# Designing an antibody Fv against a DUF771 domain-containing protein

The target is a bacterial DUF771 domain-containing protein.

Target sequence (residues named without a prefix): MSQTIEINTPLQILIPSHLKVVEIEEYESLKKKDLMGKTWTMENLKDQLKTTDEDWIKEKILYPNRDILDVRNGGFVRYSKGKGNPWKFNALEMAKYLQDNWADIMSD

Starting Fv (heavy chain H: and light chain L:, each numbered sequentially): VH: EVQLQQSGAELVRPGSSVKISCKGSGYTFTDAVMNWVKQRPGQGLEWIGQIYIDDGFINYNGKFKGKATLTADKSSSTAYMQLSSLTSEDSAVYFCASVIWEGKKPYEFWGQGTSVTVSS VL: DIVLTQSPASLTVSLGQRATISCRASESLYKIGRNYLHWYQQKPGQPPKLLIYRASNLASGIPARFSGSGSRTDFTLTINPVEADDVATYYCQQTLRVPYTFGGGTKLEIK

Predicted structure:
Amino acid sequence: MSQTIEINTPLQILIPSHLKVVEIEEYESLKKKDLMGKTWTMENLKDQLKTTDEDWIKEKILYPNRDILDVRNGGFVRYSKGKGNPWKFNALEMAKYLQDNWADIMSD
Amino acid sequence: EVQLQQSGAELVRPGSSVKISCKGSGYTFTDAVMNWVKQRPGQGLEWIGQIYIDDGFINYNGKFKGKATLTADKSSSTAYMQLSSLTSEDSAVYFCASVIWEGKKPYEFWGQGTSVTVSS
Amino acid sequence: DIVLTQSPASLTVSLGQRATISCRASESLYKIGRNYLHWYQQKPGQPPKLLIYRASNLASGIPARFSGSGSRTDFTLTINPVEADDVATYYCQQTLRVPYTFGGGTKLEIK
Repeated sequence: MSQTIEINTPLQILIPSHLKVVEIEEYESLKKKDLMGKTWTMENLKDQLKTTDEDWIKEKILYPNRDILDVRNGGFVRYSKGKGNPWKFNALEMAKYLQDNWADIMSD
Repeated sequence: EVQLQQSGAELVRPGSSVKISCKGSGYTFTDAVMNWVKQRPGQGLEWIGQIYIDDGFINYNGKFKGKATLTADKSSSTAYMQLSSLTSEDSAVYFCASVIWEGKKPYEFWGQGTSVTVSS
Repeated sequence: DIVLTQSPASLTVSLGQRATISCRASESLYKIGRNYLHWYQQKPGQPPKLLIYRASNLASGIPARFSGSGSRTDFTLTINPVEADDVATYYCQQTLRVPYTFGGGTKLEIK
């Protein structure tokens, strides 16, 4: 149970000029638009996961989940065929995947 | 027009091997994943495995590891499944199937099936 | 391995009636906003045909009287109204994780 104190005078809260108040729905929409249409490389994915270990990413995330991630299976990852065929990721979809599967990805 | 044409029926003896072909036409063969499915007479469907044509990556159902071997020949647009050490339990119809994704929408194609009969 | 349990094993309906087929998965098929559960129709002597993909999406060329619903572990294929051409065996399939697995099938017959 919270306690309240009633204030009988006008209260003003200063919003600093570098900040803006937005509705939560607008905020979520803007976050999605920041990633919309963008392509990540393996370097972007490493940065998002805070690792330099590409083999860990492949063994933990990419190869075990090829069934849902590979564009050939209707996914959003272009799997590398080797030299001259780099990994490419849909940024928005990959970000959602990492968020939704964080615990599984980070488990041993 | 997309077609998957499988090789003809096989009547073979126990202990032998058989190699079933599946030739794709009407699409870019290397863009697809080829799946193989077993169906025993009067029974349901059982997934054997799949091969990613462009890089040769293969997933097997553990029940078929050592029994089935998947390969593909890009130049002839043909995928193959070899079944080894045949027993009566391998008598079934075997299908190849391929999925092509245009964005988020799948287009799935099946071969006509290949009947394999193992008899003594 | 993910087990898919279909019910009923067989179903007999009158023309014009609604047919409902259930598929239950041994673990959730939901990942990244999608259910990796698909429905197939197979007529005797023919290969399977995709009806519904990702639980509720109608495949190309499939009549709107077929629909799919459900999520996570419980899925339903609905045929309404049932027509004579619908006599077949129906299978659910998961593609969340290898090995891919099928349900045991449901035979649909017309009275």

All structures and binding outcomes here are computer predictions, not measurements.

## Around Ile68 and Arg72

What does L:Lys31→Met / L:Tyr36→Phe do to the starting design? Predicted binding is reduced. Both positions lie in CDR-L1, where the lysine rests against the target's Ile68 and Tyr97 and the tyrosine against Ile68. The replacements keep similar bulk but remove a charge and a hydroxyl, so polar groups may matter even beside this hydrophobic patch. The variant cannot be placed reliably on the target, which leaves that idea untested.

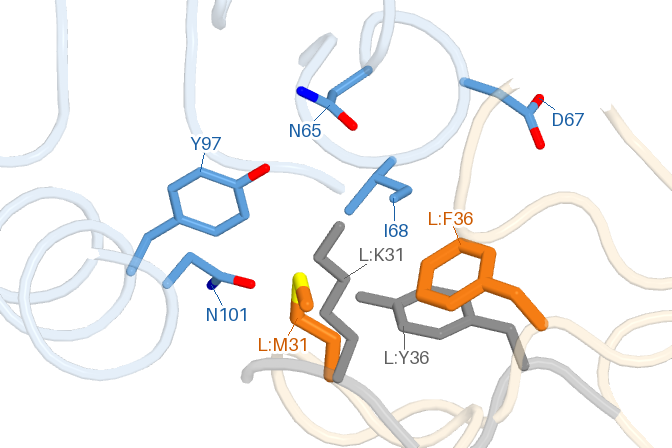
L:Lys31→Met / L:Tyr36→Phe is shown near Ile68 and Tyr97, with old side chains in gray, new ones in orange and target residues in blue. Throughout, dashed lines are the polar contacts of just the one model drawn; a bond that most other predictions lack is treated as absent in the text.

How does H:Val33→Ile / H:Asn59→Gln compare? It ranks lower than the start. H:Val33 in CDR-H1 lies against Arg72, while H:Asn59 in CDR-H2 only grazes Asp67. Each replacement adds a single carbon, which could crowd a close fit, but the resulting pose is too uncertain to tell.

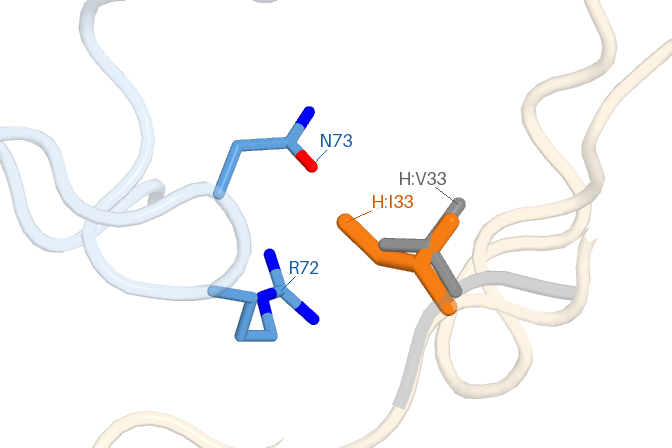
H:Val33→Ile is shown with Arg72 and Asn73.

What follows from H:Asp31→Val / L:Arg97→Leu? Computed binding goes down. H:Asp31 in CDR-H1 brushes Arg72, and L:Arg97 in CDR-L3 brushes Asp67. Each faces an opposite charge, and attraction can act without tight contact, so making them hydrophobic may remove useful electrostatics. Again, no dependable pose is available to check this.

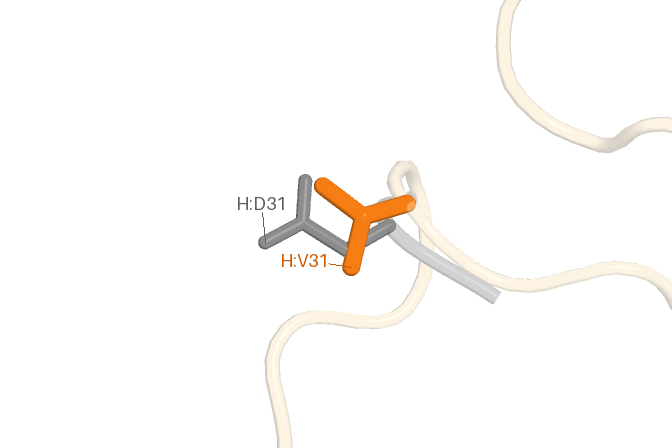
H:Asp31→Val is shown with no target residue close enough to be drawn.

How does the trial H:Val33→Leu / H:Asp54→Gly / L:Thr95→Leu fare? Predicted binding is essentially unchanged. The glycine gives up the salt bridges from CDR-H2 to Arg72 and Lys81. H:Leu33 trades packing on Arg72 for a glancing contact with Asn73, and L:Leu95 in CDR-L3 loses the threonine's faint touch on Asp67 and Ile68. Compensation may explain the tie: H:Asp31 takes over the pairing with Lys81, and L:Arg54 in CDR-L2 gains a hydrogen bond to the Asn73 backbone. The starting sequence remains the working design.

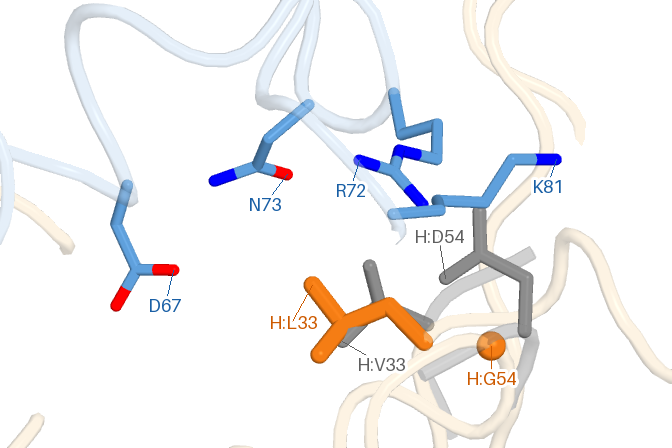
H:Asp54→Gly and H:Val33→Leu are shown with Asp67, Arg72, Asn73 and Lys81.

## Asp67 and the neighboring loop

What is the effect of H:Pro106→Ile / L:Tyr100→Lys? Predicted binding is improved, and both replacements enter the working design. L:Tyr100 in CDR-L3 packs against and hydrogen-bonds to Asp67, on a target helix. The lysine makes only slight contact there, although its charge complements the aspartate. The backbone hydrogen bond from L:Val98 to Asp67 disappears, but H:Tyr52 now bonds to Asp67 and leans on Arg72, and L:Arg54 reaches the Asn73 backbone. Position H:106 in CDR-H3 has no lasting target contact in either form, though removing a proline could reshape the loop. The gain cannot be assigned to either replacement alone.

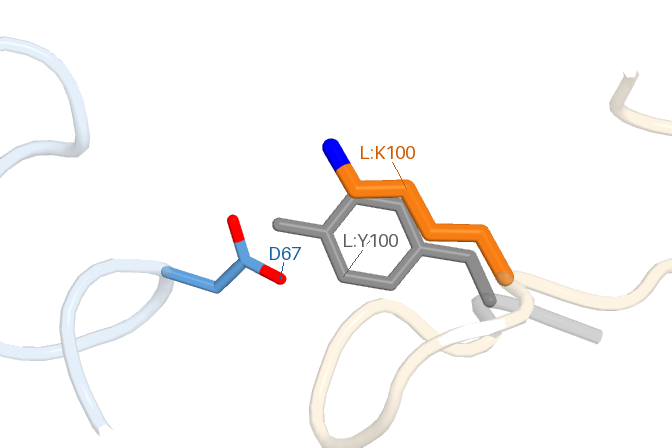
L:Tyr100→Lys is shown beside Asp67.

What happens with H:Tyr52→Thr / H:Asp54→Asn / H:Val99→Thr? The predicted effect is strongly negative. H:Tyr52 in CDR-H2 lies against Arg66, Asp70, Arg72 and Asn73 and hydrogen-bonds to Asp67 and Asn73, a span threonine is too short to cover. H:Asn54 lacks the charge that paired with Arg72, while H:Val99 in CDR-H3 has no regular contact to lose. Since an earlier variant tolerates losing H:Asp54, the tyrosine is the likeliest cause, though no trustworthy pose confirms it.

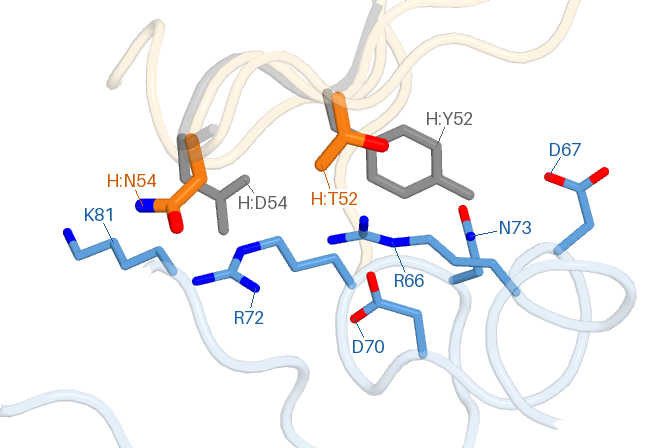
H:Tyr52→Thr and H:Asp54→Asn are shown with Arg66, Asp67, Asp70, Arg72, Asn73 and Lys81.

Where does H:Asn59→Ile / L:Lys100→Ile rank? It ranks lower than the working design. Polar side chains at the edge of Asp67 become hydrophobic, and the pose shifts. H:Ile59 settles against Glu59, L:Ile100 is out of contact, and H:Asp54 gains a salt bridge to Arg66. Meanwhile H:Tyr52 loses its hydrogen bonds to Asp67 and Asn73 and its packing on Arg72. Polar surroundings for Asp67 may help hold the Fv in register.

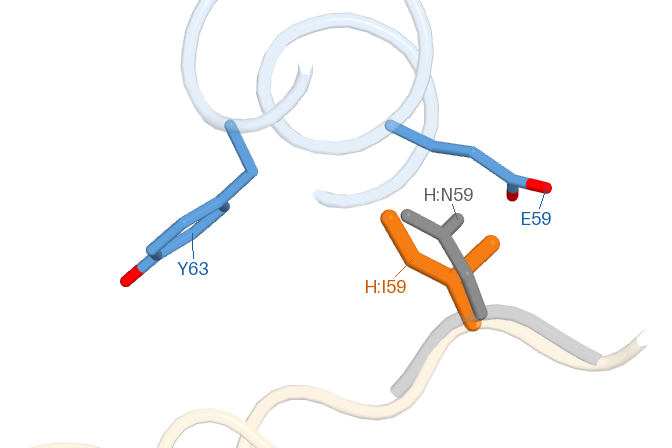
H:Asn59→Ile is shown with Glu59 and Tyr63, with the old binder laid onto the new pose.

What comes of L:Arg34→Asn / L:Tyr36→Val? The pair is computed to be unfavorable. In CDR-L1, the arginine skims Gly74 and Gly75, and the tyrosine covers Ile68. Neither shorter side chain keeps a stable contact, suggesting that reach matters at one or both positions.

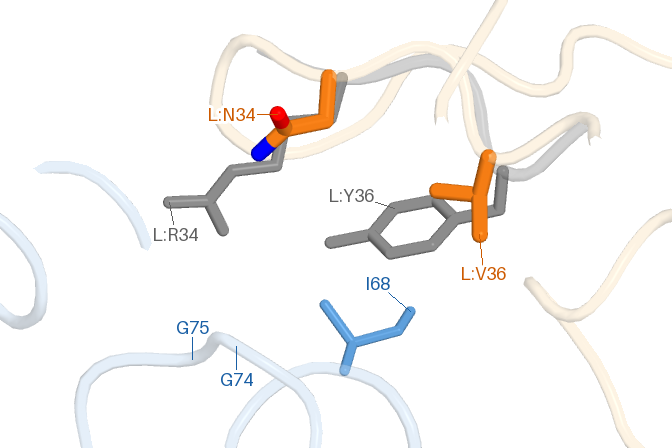
L:Tyr36→Val and L:Arg34→Asn are shown with Ile68, Gly74 and Gly75.

How does the design respond to H:Val33→Arg / H:Trp101→Leu? Computed binding goes up, and the pair is carried forward. The valine makes only light contact with Arg72 and Asn73, whereas the long, positive arginine packs against Asp67, forms a salt bridge with it and hydrogen-bonds to Asn73. In CDR-H3, the tryptophan spreads over Arg72, Asn73 and Gly74; leucine keeps only Asn73, perhaps leaving room for the arginine. Elsewhere, H:Tyr52 gains a bond to the Asp67 backbone and L:Arg97 pairs with Asp104, while H:Asp54 stops packing on Lys81. The arginine's polar contacts are a plausible source of the gain, but its effect is not isolated.

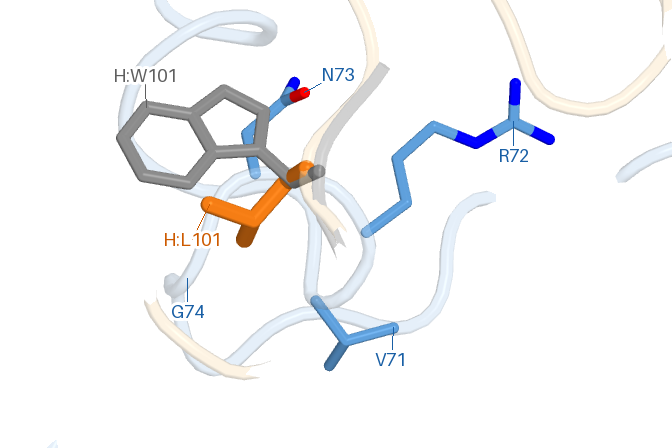
H:Trp101→Leu is shown with Val71, Arg72, Asn73 and Gly74, with the old binder laid onto the new pose.

## The light-chain loops and the charged contacts

What does H:Met34→Leu / L:Lys31→Arg / L:Arg34→Lys do? The variant ranks about level with the working design and is not kept. L:Arg31 retains the lysine's current hydrogen bond to Asn101 and adds packing and a hydrogen bond with Tyr97. However, L:Lys34 loses the arginine's packing and backbone hydrogen bond at Gly74, and L:Arg54 lets go of Asn73. Position H:34 in CDR-H1 stays out of contact, while its neighbor H:Arg33 gains packing on Asn73. Gains and losses may simply cancel.

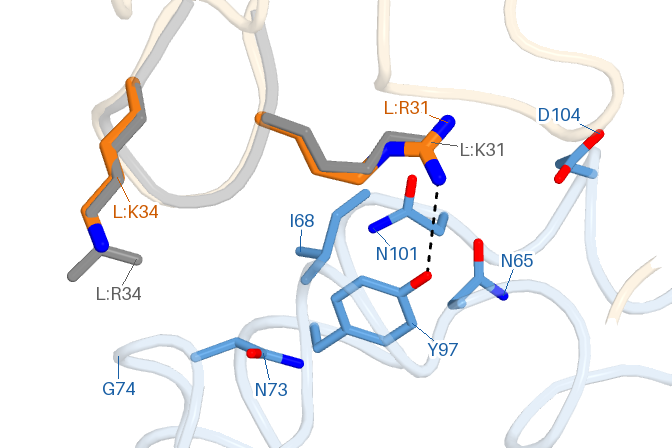
L:Lys31→Arg and L:Arg34→Lys are shown with Asn73, Gly74, Tyr97 and Asn101.

What about L:Arg34→Gln / L:Arg54→His / L:Leu96→Phe? Predicted binding is sharply reduced. The arginines donate hydrogen bonds to the backbone of Gly74 and Asn73, and neither shorter replacement stays in touch with the target. Exposed loop carbonyls probably suit arginine's long reach. In CDR-L3, L:Leu96 sits against Ile68, whereas phenylalanine merely brushes Ile68 and Asn65. H:Arg33 also loses its packing on Asp67, so the change extends to both chains.

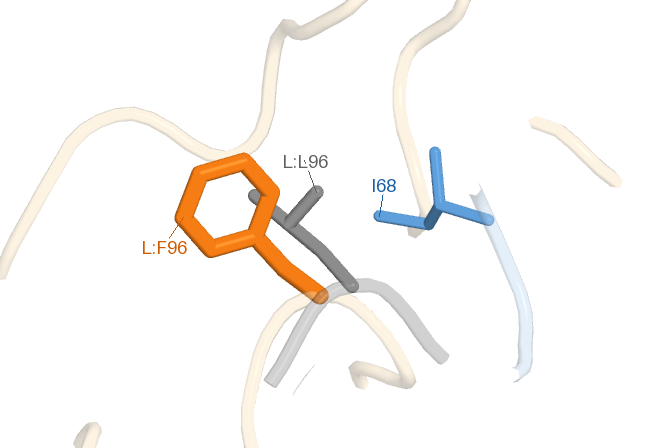
L:Leu96→Phe is shown beside Ile68.

How does the trial L:Ile32→Val / L:Leu96→Phe turn out? It ranks far lower. L:Ile32 in CDR-L1 fits a hydrophobic patch formed by Ile68, Phe76 and Tyr97, and the smaller valine no longer reaches Tyr97. The phenylalanine again makes scant contact with Ile68. L:Lys31 moves against Ile68, but H:Arg33 loses its packing on Asp67 and H:Tyr52 its bond to that residue's backbone. L:Phe96 is shared with the previous trial, so its rigid ring may fit poorly, though it is never tested alone.

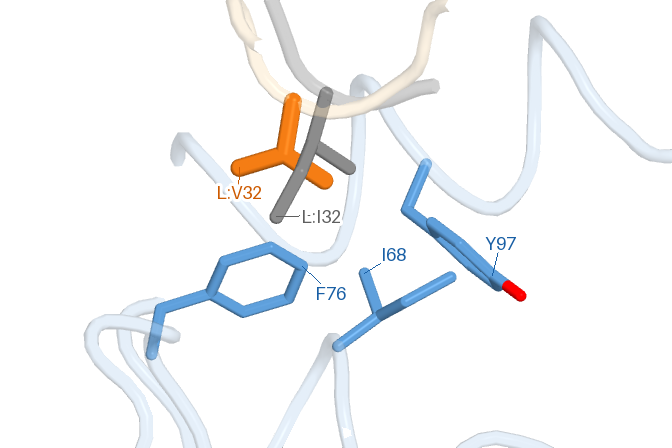
L:Ile32→Val is shown with Ile68, Phe76 and Tyr97.

What results from H:Arg33→Asp / H:Asp55→His / L:Leu96→Lys? Computed binding goes down steeply. H:Asp33 puts a negative charge beside Asp67 where there was a salt bridge, making repulsion a likely contributor. In CDR-H2, H:His55 rests on Tyr63 in place of the aspartate's pairing with Arg66, and L:Lys96 hardly meets Ile68. The surrounding contacts reshuffle: H:Asp54 leaves Arg72 and Lys81 for Arg66, H:Asp31 picks up Lys81 and a backbone hydrogen bond with Arg72, and H:Tyr52 loses its bond to Asn73.

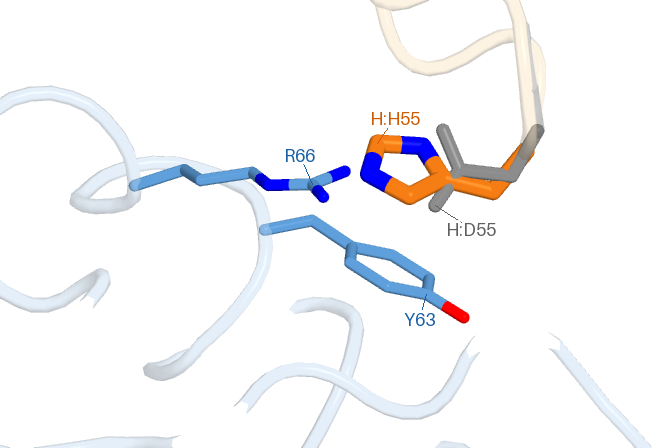
H:Asp55→His is shown with Tyr63 and Arg66, with the old binder laid onto the new pose.

How does H:Asp54→Gly / L:Arg34→Lys / L:Lys100→Leu compare? The set is computed to be highly unfavorable. The glycine drops the salt bridges to Arg72 and Lys81, and leucine cannot keep the one that L:Lys100 now makes with Asp67. L:Lys34 preserves the hydrogen bond to Gly74 but not the packing. L:Arg97 also parts from Asp104, while L:Lys31 gains contact with Ile68. The first two replacements each appear in earlier neutral trials, which points toward L:Lys100 or the combined loss of charge pairs.

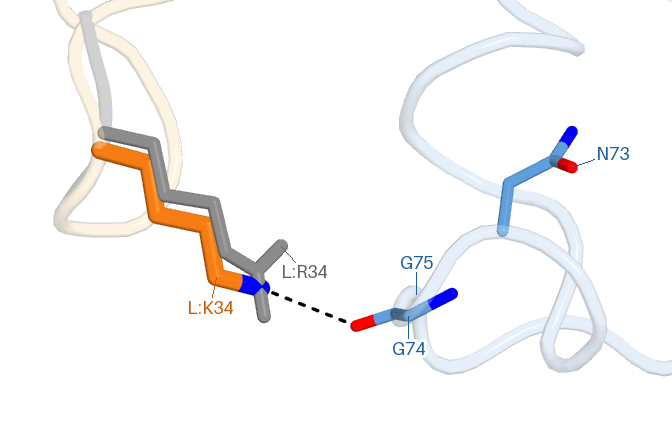
L:Arg34→Lys is shown with Asn73, Gly74 and Gly75.

What is the effect of H:Thr30→Asn / L:Lys31→Arg? Predicted binding is about unchanged, so the working design stays. Position H:30 in CDR-H1 makes no persistent contact either way. L:Arg31 keeps the hydrogen bond to Asn101 and adds packing on Tyr97, an extra contact that brings no evident benefit here.

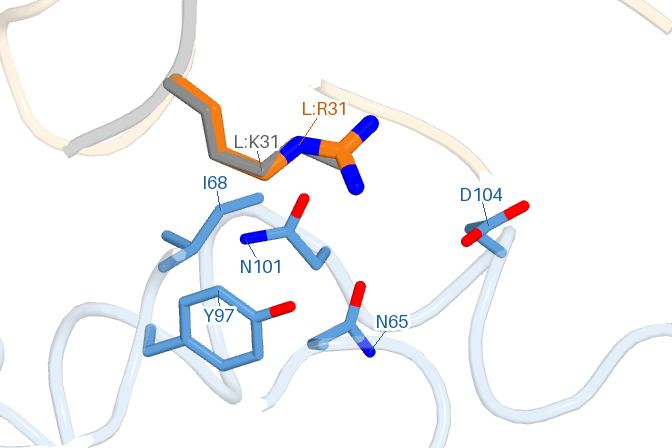
L:Lys31→Arg is shown with Asn65, Ile68, Tyr97, Asn101 and Asp104.

What happens with L:Lys31→Arg / L:Ala55→Gly / L:Leu96→Ser? The predicted effect is positive, and all three replacements are kept. L:Arg31 exchanges the lysine's bond to Asn101 for hydrogen bonds to Asn65 and Tyr97, and it lies against Ile68. L:Ser96 has much less contact with Ile68 than the leucine, position L:55 in CDR-L2 remains off the interface, and H:Arg33 loses its packing on Asp67. Because the arginine appears in two neutral trials, its companions probably matter. The small serine may let it settle differently, although added flexibility from the glycine could also contribute.

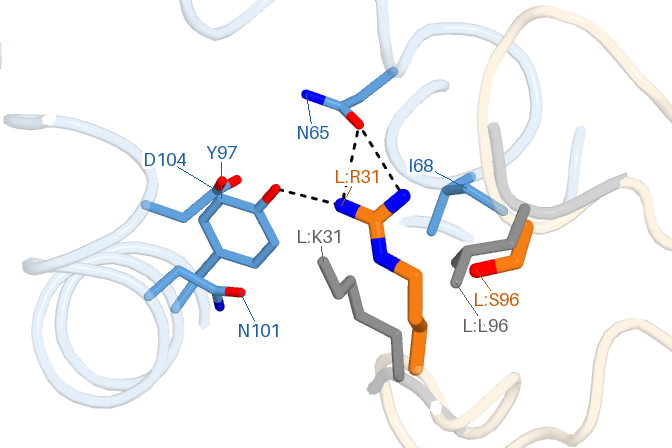
L:Lys31→Arg and L:Leu96→Ser are shown with Asn65, Ile68, Tyr97 and Asn101.

## The interface as a whole

This working design is the best overall, ranking far higher than the start, with a confidently predicted interface. It carries H:Val33→Arg / H:Trp101→Leu / H:Pro106→Ile / L:Lys31→Arg / L:Ala55→Gly / L:Leu96→Ser / L:Tyr100→Lys.

Final sequence: VH: EVQLQQSGAELVRPGSSVKISCKGSGYTFTDARMNWVKQRPGQGLEWIGQIYIDDGFINYNGKFKGKATLTADKSSSTAYMQLSSLTSEDSAVYFCASVILEGKKIYEFWGQGTSVTVSS VL: DIVLTQSPASLTVSLGQRATISCRASESLYRIGRNYLHWYQQKPGQPPKLLIYRGSNLASGIPARFSGSGSRTDFTLTINPVEADDVATYYCQQTSRVPKTFGGGTKLEIK

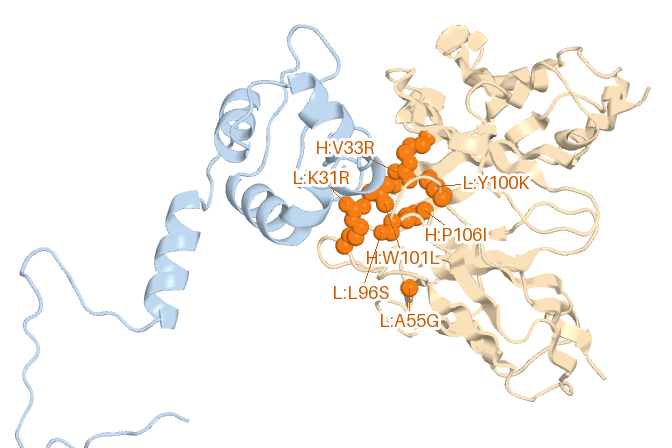
The whole final complex is shown with the target in pale blue, the binder in pale orange and side chains that differ from the start as orange spheres.

The predictions favor surrounding Asp67 with positive charges and hydrogen-bond donors: H:Arg33, L:Lys100, H:Gln50 and H:Tyr52, with the tyrosine also linking Arg66 and Asn73. Nearby basic residues suit acidic partners, H:Asp55 for Arg66 and H:Asp54 for Arg72 and Lys81, while L:Arg97 answers Asp104. The backbone of Asn73 and Gly74 suits long donors, L:Arg54 and L:Arg34.

For packing, the predictions favor L:Ile32 in the patch of Ile68, Phe76 and Tyr97, flanked by L:Tyr36 and L:Arg31, with a small residue accepted at L:96. H:Phe57 covers Tyr63 and Arg66, and H:Leu101 rests on Asn73.

Since every trial combines replacements, the warnings for single positions are inferences. The predictions argue against a negative charge at H:33, hydrophobic replacements for L:Lys100, phenylalanine or lysine at L:96, and shortening H:Tyr52, L:Ile32, L:Tyr36 or the arginines that reach the target's loop backbone.